Mutations in a minibinder designed against a baseplate protein

Target, a baseplate protein from Pseudomonadota (possibly a single domain of it): MPGMSALPATHHWQPALGRDGVVEDVDDIRQAIAIILRTPQGSDPLRPDFGSRVWLYLDYPIDRARPHVVRETVEAIRRWEPRVTVTRVLVALDEAARLTITAFFKLASGVEVSMEVRPR

Starting design, a 91-residue minibinder: MKKKKKKKKNSKKSAILYSLLLEEIDEAFDEFYDKPGPLTPEEKEFYEKLDELDQAFIIEYSRSGDIEDLYELFEKLMQLLEEMEENRKKQ

Predicted starting complex, target first:
Amino acid sequence: MPGMSALPATHHWQPALGRDGVVEDVDDIRQAIAIILRTPQGSDPLRPDFGSRVWLYLDYPIDRARPHVVRETVEAIRRWEPRVTVTRVLVALDEAARLTITAFFKLASGVEVSMEVRPR
Amino acid sequence: MKKKKKKKKNSKKSAILYSLLLEEIDEAFDEFYDKPGPLTPEEKEFYEKLDELDQAFIIEYSRSGDIEDLYELFEKLMQLLEEMEENRKKQ
Repeated sequence: MPGMSALPATHHWQPALGRDGVVEDVDDIRQAIAIILRTPQGSDPLRPDFGSRVWLYLDYPIDRARPHVVRETVEAIRRWEPRVTVTRVLVALDEAARLTITAFFKLASGVEVSMEVRPR
Repeated sequence: MKKKKKKKKNSKKSAILYSLLLEEIDEAFDEFYDKPGPLTPEEKEFYEKLDELDQAFIIEYSRSGDIEDLYELFEKLMQLLEEMEENRKKQ
């Protein structure tokens, strides 16, 4: 079944929360950032530089991992998702002791949004 | 023309200084990682301040690549490291 991975144009204008303005295509940006942070750098032989080095720190205690995860998250987003500017990164464990990254970033419009990523 | 060459030289100097700054911050974090047992409330406060400054450096440097834009953060870091050293002497 060739063509099952073909993607239509996904960007659609729609009002954010109904009334406050034009929604940018933030869903594409969030998806791209999630892919960047979940892809271990070097794991894609077609794109050996793509991804992040966050995976190096996932087995460390959270307080030891956090500064490194922040550094790798900011660098990977800067390199691979240049449409945004990171403004803050939070790193914590969820209830299952899984490392969770919350990235805050500004769109070109100046709107600040956030997303959570579990690198695994 | 001279301003352009000076900006290029400042960018290379900035990258070197930023790398040294990260090493200093990493050494400060190592003091917490090597401690046996849980951190005291005062040590947690120092850790949180160091973590906040480290993130501020990373984010601001990612935007500009120019260490001169980090001068205020550097002064805050030096003050924090001095406070941490004074706290160590009490232990």

The site comprised a helical stretch of the target, from I62 to R78, and the neighbouring V84 to V89, most of which formed a strand. It mixed charged residues, notably D63, R64, R66, R71 and R78, with nonpolar ones such as P67, V70, V74 and V89. All structures and outcomes reported here were computed, and none was measured experimentally.

The starting design met this surface with two helices. On helix 1, L22 and D26 engaged target R71, F29 rested on P67, and Y33 reached D63 and R64. On helix 2, Y47 contacted target D63 and R66, D54 paired with R71, Q55 lay against V70 and V89, and I58 touched R71 and V74. Binder I59 and R63 lay along the target strand. Every mutation was made in the binder, and each variant was compared with the incumbent, the best design up to that point.

(1) Judged against the incumbent, the Y33D variant's predicted hold on the target was far looser. Binder Y33 had packed against target R64 and hydrogen-bonded to the backbone of D63 and R64. Aspartate still touched R64 and formed a salt bridge with it, but the backbone bonds disappeared. The new charge pair apparently could not replace the reach and surface of tyrosine.

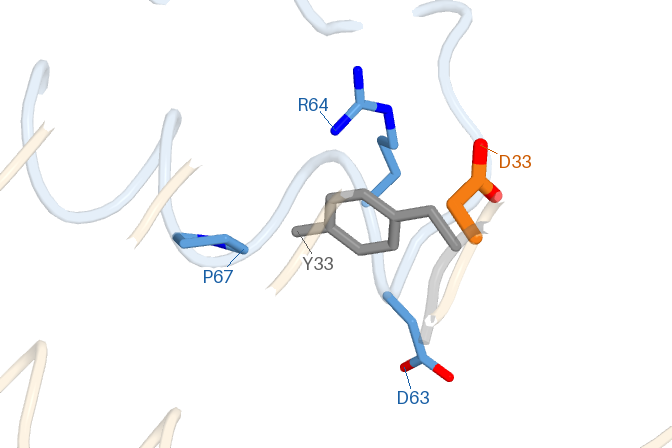
Y33D near target D63, R64 and P67, with the old side chain in gray, the new one in orange and target residues in blue. Throughout, dashed lines are the polar contacts of just the one model drawn; a bond that most other predictions lack is treated as absent in the text.

(2) With D26T, binding was expected to be much poorer. Binder D26 had formed a salt bridge with target R71, whereas the neutral threonine only grazed H68. Binder D54 also lost its bridge to R71, and Y47 lost its packing on target D63 and its hydrogen bond to R66. Removing this one charge therefore seemed to unsettle both helices.

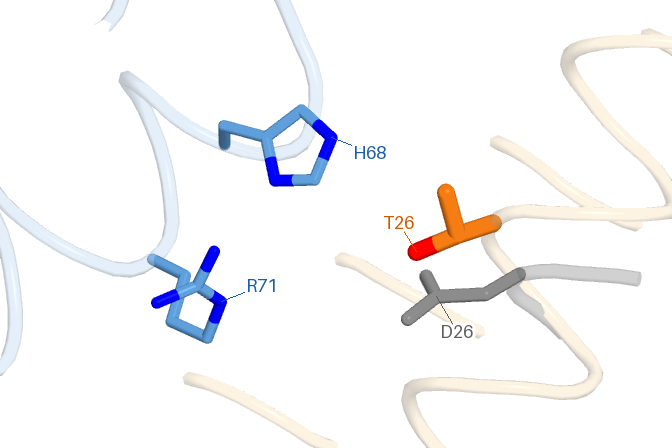
D26T beside target H68 and R71.

(3) Given D26E, predicted binding dropped. Glutamate preserved the salt bridge with target R71 and added packing against H68. The penalty was smaller than for threonine, consistent with a need for negative charge here, although the shorter aspartate probably presented that charge in a better geometry.

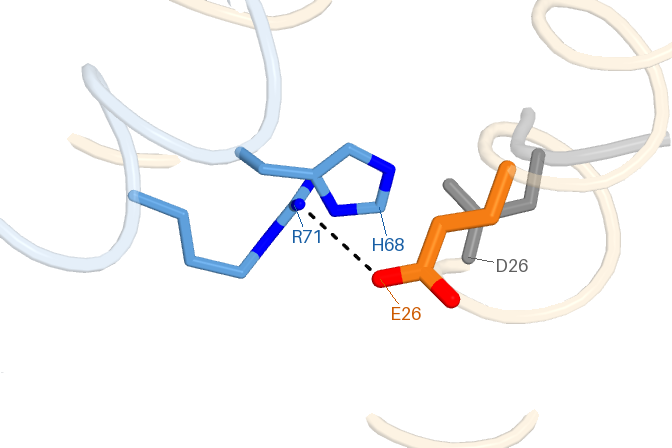
D26E beside target H68 and R71.

(4) Computationally, the binder carrying I59N bound far less favorably than the incumbent. Binder I59 had rested on T87 and R88 of the target strand. The variant could not be placed reliably on the target, so its contacts were unknown. A smaller, polar amide may have been a poor substitute for the nonpolar surface of isoleucine.

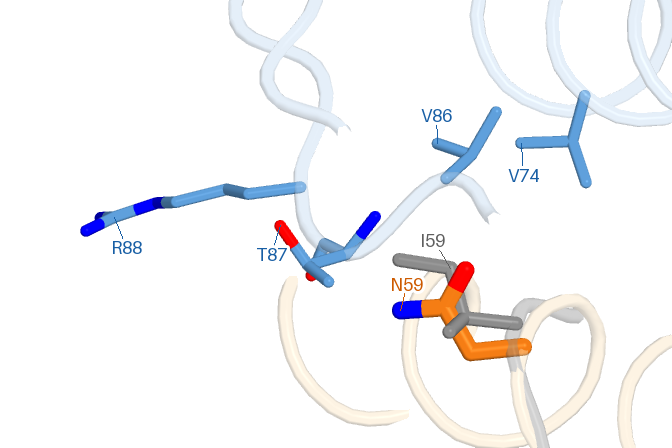
I59N, overlaid on the earlier design's pose, with target V74, V86, T87 and R88.

(5) For Y47N/D51W, the prediction left the incumbent as much the better binder. Binder Y47 had packed on target D63 and hydrogen-bonded to its backbone and to R66, while D51 had only brushed R66 and P67. No dependable binding arrangement emerged for the variant. Loss of the tyrosine, crowding by the large tryptophan, or both could have been responsible.

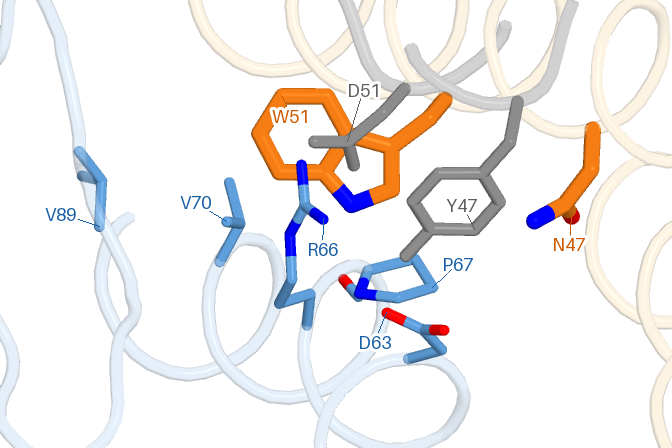
Y47N/D51W with target D63, R66, P67, V70 and V89.

(6) With R63F in place, the binder outperformed the incumbent in the model. Binder R63, on helix 2, had packed only against target T85. Phenylalanine kept that contact and extended it to R78 and V86, while binder I59 gained packing on V74. The ring plausibly filled the space between the target's helix and strand, and the mutation also removed a positive charge near target R78. R63F was carried forward.

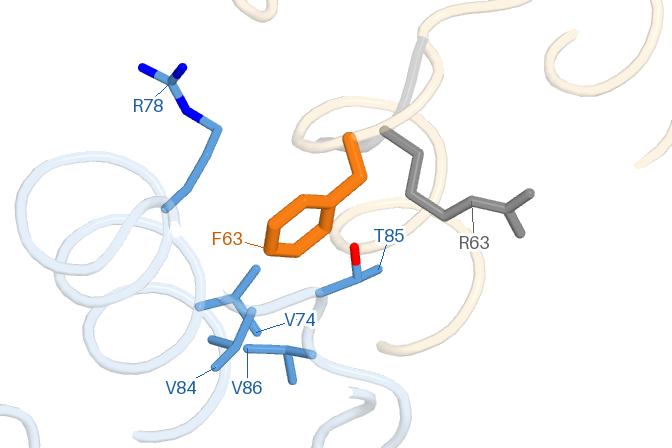
R63F among target V74, R78, V84, T85 and V86.

(7) The K4N variant had a looser predicted hold on the target than the incumbent. Position 4 lay in the binder's lysine-rich N-terminal loop, and neither residue made a lasting contact with the target. The contacts did not explain the decline.

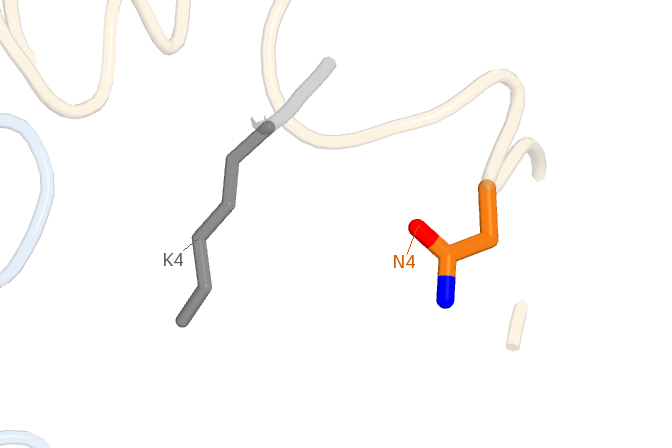
K4N, with the old binder overlaid on the new pose and no target residue close enough to be drawn.

(8) After F63Q, binding was expected to be poorer. Glutamine still packed on target T85 and hydrogen-bonded to the backbone of V86, but it gave up the ring's packing on R78 and V86. Binder I59 exchanged its contact with target V74 for one with R88. Broad packing thus appeared to be worth more here than an added hydrogen bond.

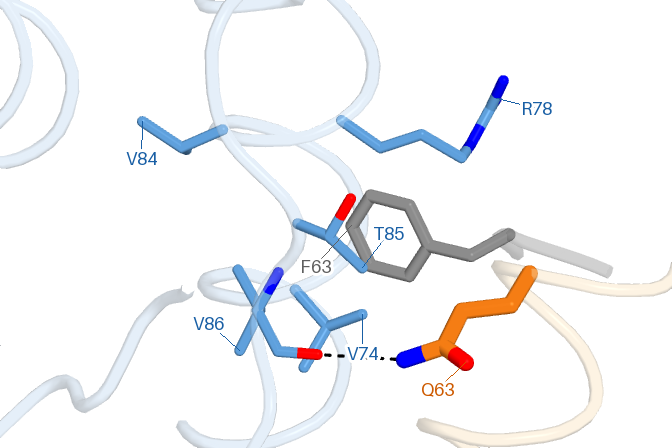
F63Q among target V74, R78, V84, T85 and V86.

(9) Modelled binding fell with S62A. Binder S62 had packed against target R78, whereas alanine made only glancing contact with V74 and R78. Although small, the serine hydroxyl probably supplied the extra reach and polarity needed beside the arginine.

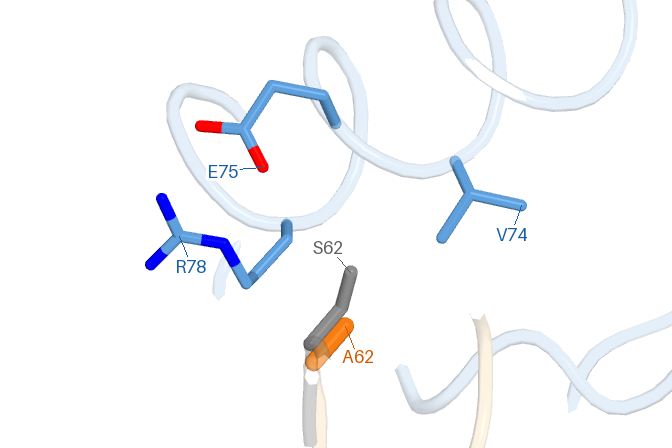
S62A near target V74, E75 and R78.

(10) The binder carrying F63T compared very unfavorably with the incumbent in predicted binding. In place of the ring's packing on target R78, T85 and V86, threonine offered just a faint contact with T85. The loss exceeded that seen with the longer glutamine, suggesting that a short, branched side chain could not span this gap.

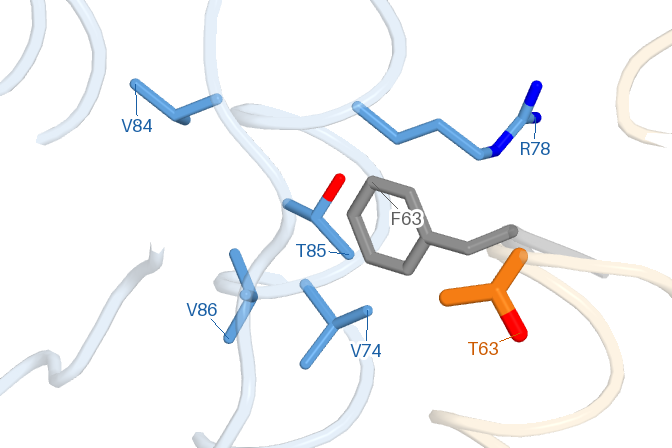
F63T among target V74, R78, V84, T85 and V86.

(11) With K6I/Y47D, the incumbent was expected to remain the better binder by a wide margin. Binder K6, in the N-terminal loop, had no persistent target contact, while Y47 had engaged target D63 and R66. The model found no trustworthy placement for the variant. Replacing Y47 was the likelier cause, since it removed the ring and could have set a negative charge beside target D63, but neither mutation was tested alone.

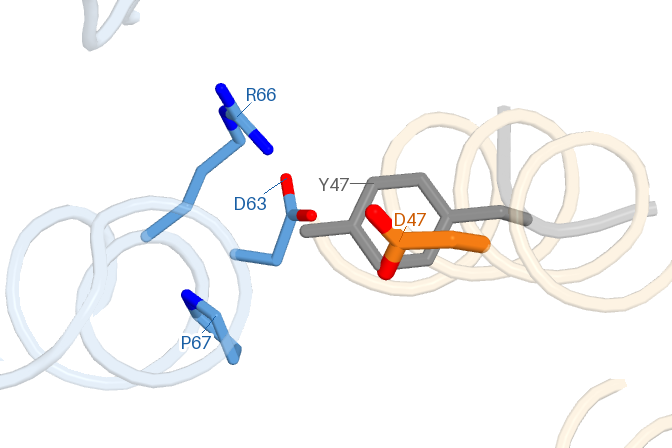
Y47D near target D63, R66 and P67.

(12) Carrying D26E/Y33F, the binder underperformed the incumbent in the calculation. Binder E26 retained the salt bridge with target R71. Y33 had packed on target R64 in the incumbent, and F33 packed on both D63 and R64. Farther away, binder F63 lost contact with target V86. Because D26E alone had already been unfavorable, the result did not establish whether the Y33 hydroxyl mattered.

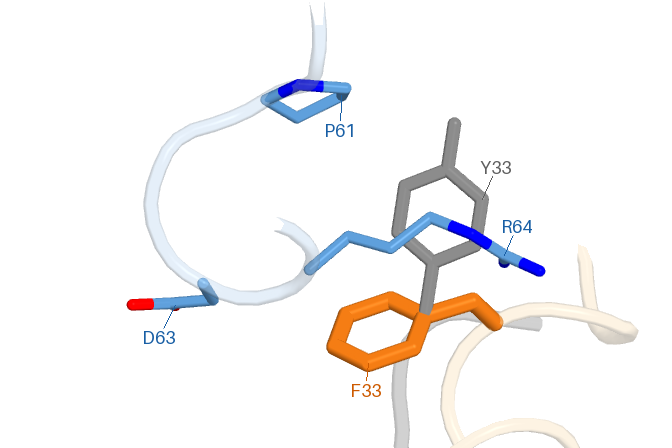
Y33F near target P61, D63 and R64.

(13) The K2Y variant's modelled grip on the target was neither firmer nor looser than the incumbent's. Neither lysine nor tyrosine at this position in the N-terminal loop engaged the target consistently, in keeping with the lack of effect. The mutation was not retained.

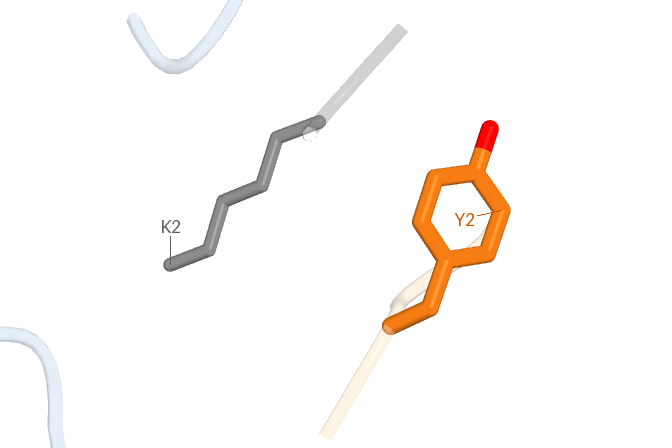
K2Y, with the old binder overlaid on the new pose and no target residue within drawing range.

(14) With K44R, binding was expected to be better. Binder K44, on helix 2, had made no stable contact, whereas arginine formed a salt bridge with target D63. Its longer reach and broad guanidinium group probably made that pairing possible. The new side chain also came close to the positively charged target R66, but any repulsion was apparently outweighed. K44R joined R63F in the incumbent.

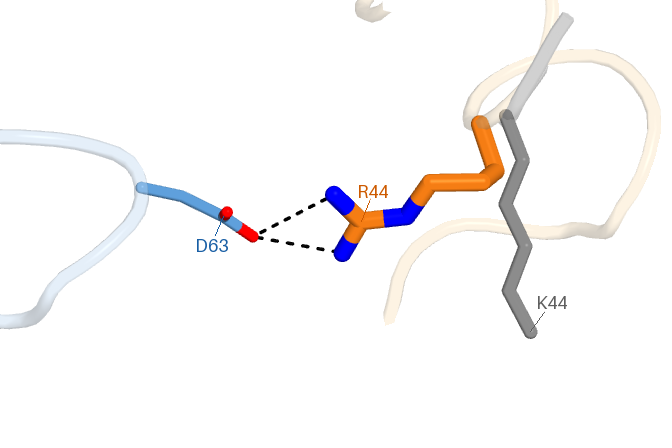
K44R with target D63.

(15) Given D54Y, predicted binding stayed about level. Binder D54 had formed a salt bridge with target R71; tyrosine instead hydrogen-bonded to R71 and packed on P67. Binder D26 lost its own bridge to R71, while Y18 gained a hydrogen bond to target E75 and Y33 one to the backbone of R64. The gains and losses seemed to cancel, and D54 was kept.

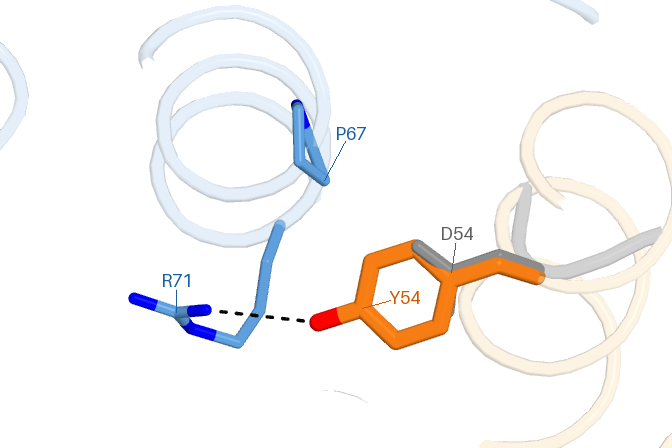
D54Y beside target P67 and R71.

(16) K4N, now tested on the incumbent containing K44R, gave computed binding comparable to that design's. Position 4 again stayed out of regular contact with the target, although binder Q55 gained a hydrogen bond to target R88. The contacts did not account for the difference from the earlier K4N result, and the mutation was not adopted.

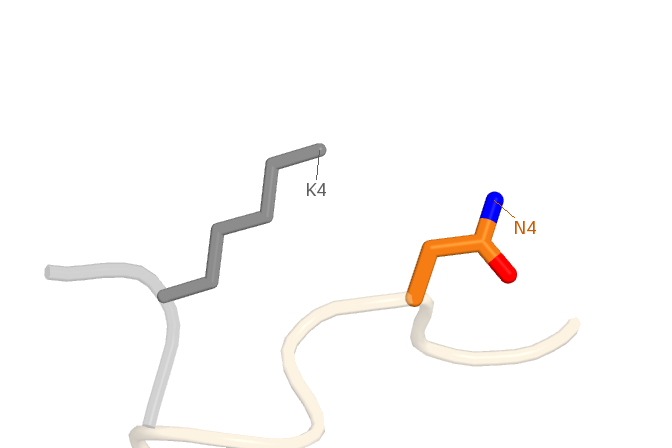
K4N, with the old binder superimposed on the new pose and no target residue near enough to appear.

(17) D54F was predicted to leave the incumbent as the far better binder. Like tyrosine, phenylalanine packed on target P67, but it had no polar group to replace the salt bridge with R71. Binder I59 lost packing on target V74 and V86, and F63 lost R78, although D30 gained a salt bridge with R64. The contrast with D54Y suggested that R71 needed a polar partner at position 54, whether charged or neutral.

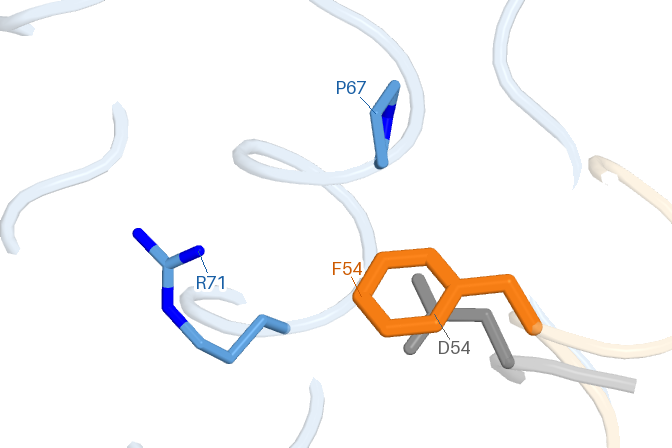
D54F beside target P67 and R71.

(18) With D30E/I58V in place, the binder was predicted to outperform the incumbent. Binder D30, on helix 1, had lacked a consistent contact, and the longer glutamate formed a salt bridge with target R64. On helix 2, I58 had packed on target V74 in the incumbent, while the smaller valine packed on both R71 and V74. Better reach at one position and a closer fit at the other were both plausible, but their contributions could not be separated. Both mutations were carried forward.

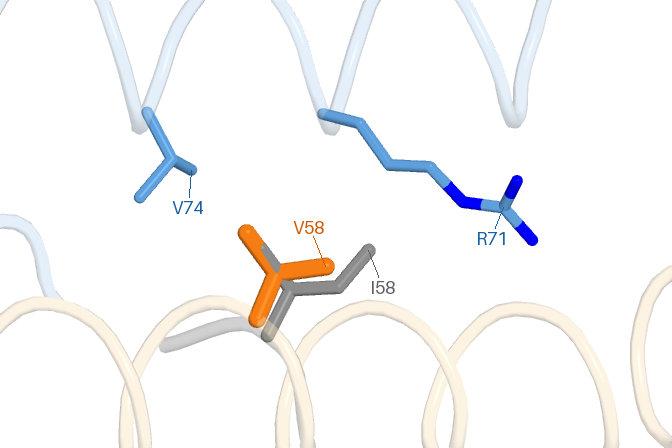
I58V with target R71 and V74.

(19) The E52P variant's predicted hold on the target was far weaker than the incumbent's. Binder E52 had only skimmed target R88, yet the variant yielded no reliable bound structure. Proline lacks a backbone amide hydrogen and tends to break helices, so it probably distorted helix 2, which carried much of the interface.

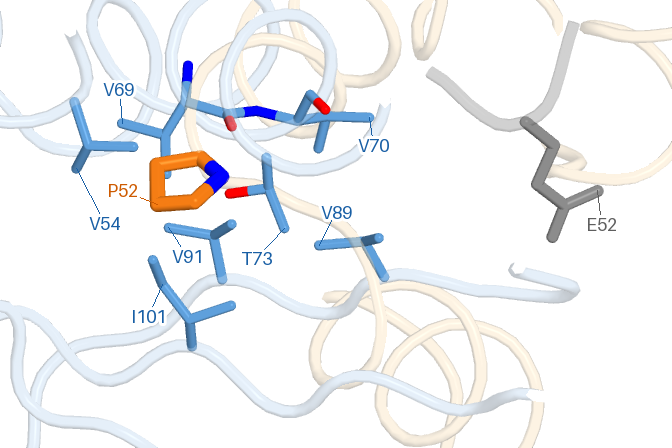
E52P, overlaid on the earlier design's pose, with target V54, V69, V70, T73, V89, V91 and I101.

The best design overall was variant 18, which carried D30E/K44R/I58V/R63F relative to the start. It was predicted to bind far better than the starting design, and its interface was modelled with confidence.

Final design: MKKKKKKKKNSKKSAILYSLLLEEIDEAFEEFYDKPGPLTPEEREFYEKLDELDQAFVIEYSFSGDIEDLYELFEKLMQLLEEMEENRKKQ

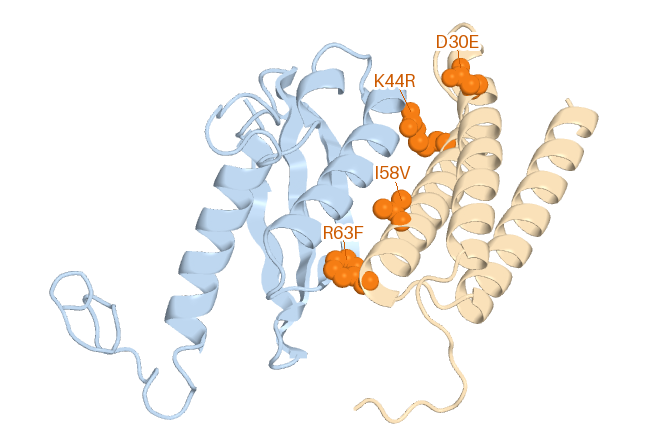
The final complex, with the target in pale blue, the binder in pale orange and side chains that differ from the start as orange spheres.

Taken together, the predictions favored a binder that surrounded target R71 with polar partners. Aspartate was preferred at binder position 26, over glutamate and especially threonine. Position 54 accepted aspartate or tyrosine, but not phenylalanine. Near target D63, R64 and R66, the favored arrangement was an aromatic residue at 33, tyrosine at 47 and arginine at 44, although Y47 was only ever replaced alongside another mutation. Glutamate at 30, paired with target R64, was favored in combination with valine at 58.

Toward the target strand, the predictions favored nonpolar packing, with isoleucine at binder position 59 and phenylalanine at 63 covering target V74, R78 and T85 to T87, and with serine at 62 beside R78. Binder L22, F29 and Q55 kept their contacts but were never varied. The changes to avoid, on these predictions, were short polar replacements at 33, 47, 59 and 63, loss of a polar partner for target R71, and proline within helix 2. Mutations in the N-terminal loop offered no predicted gain.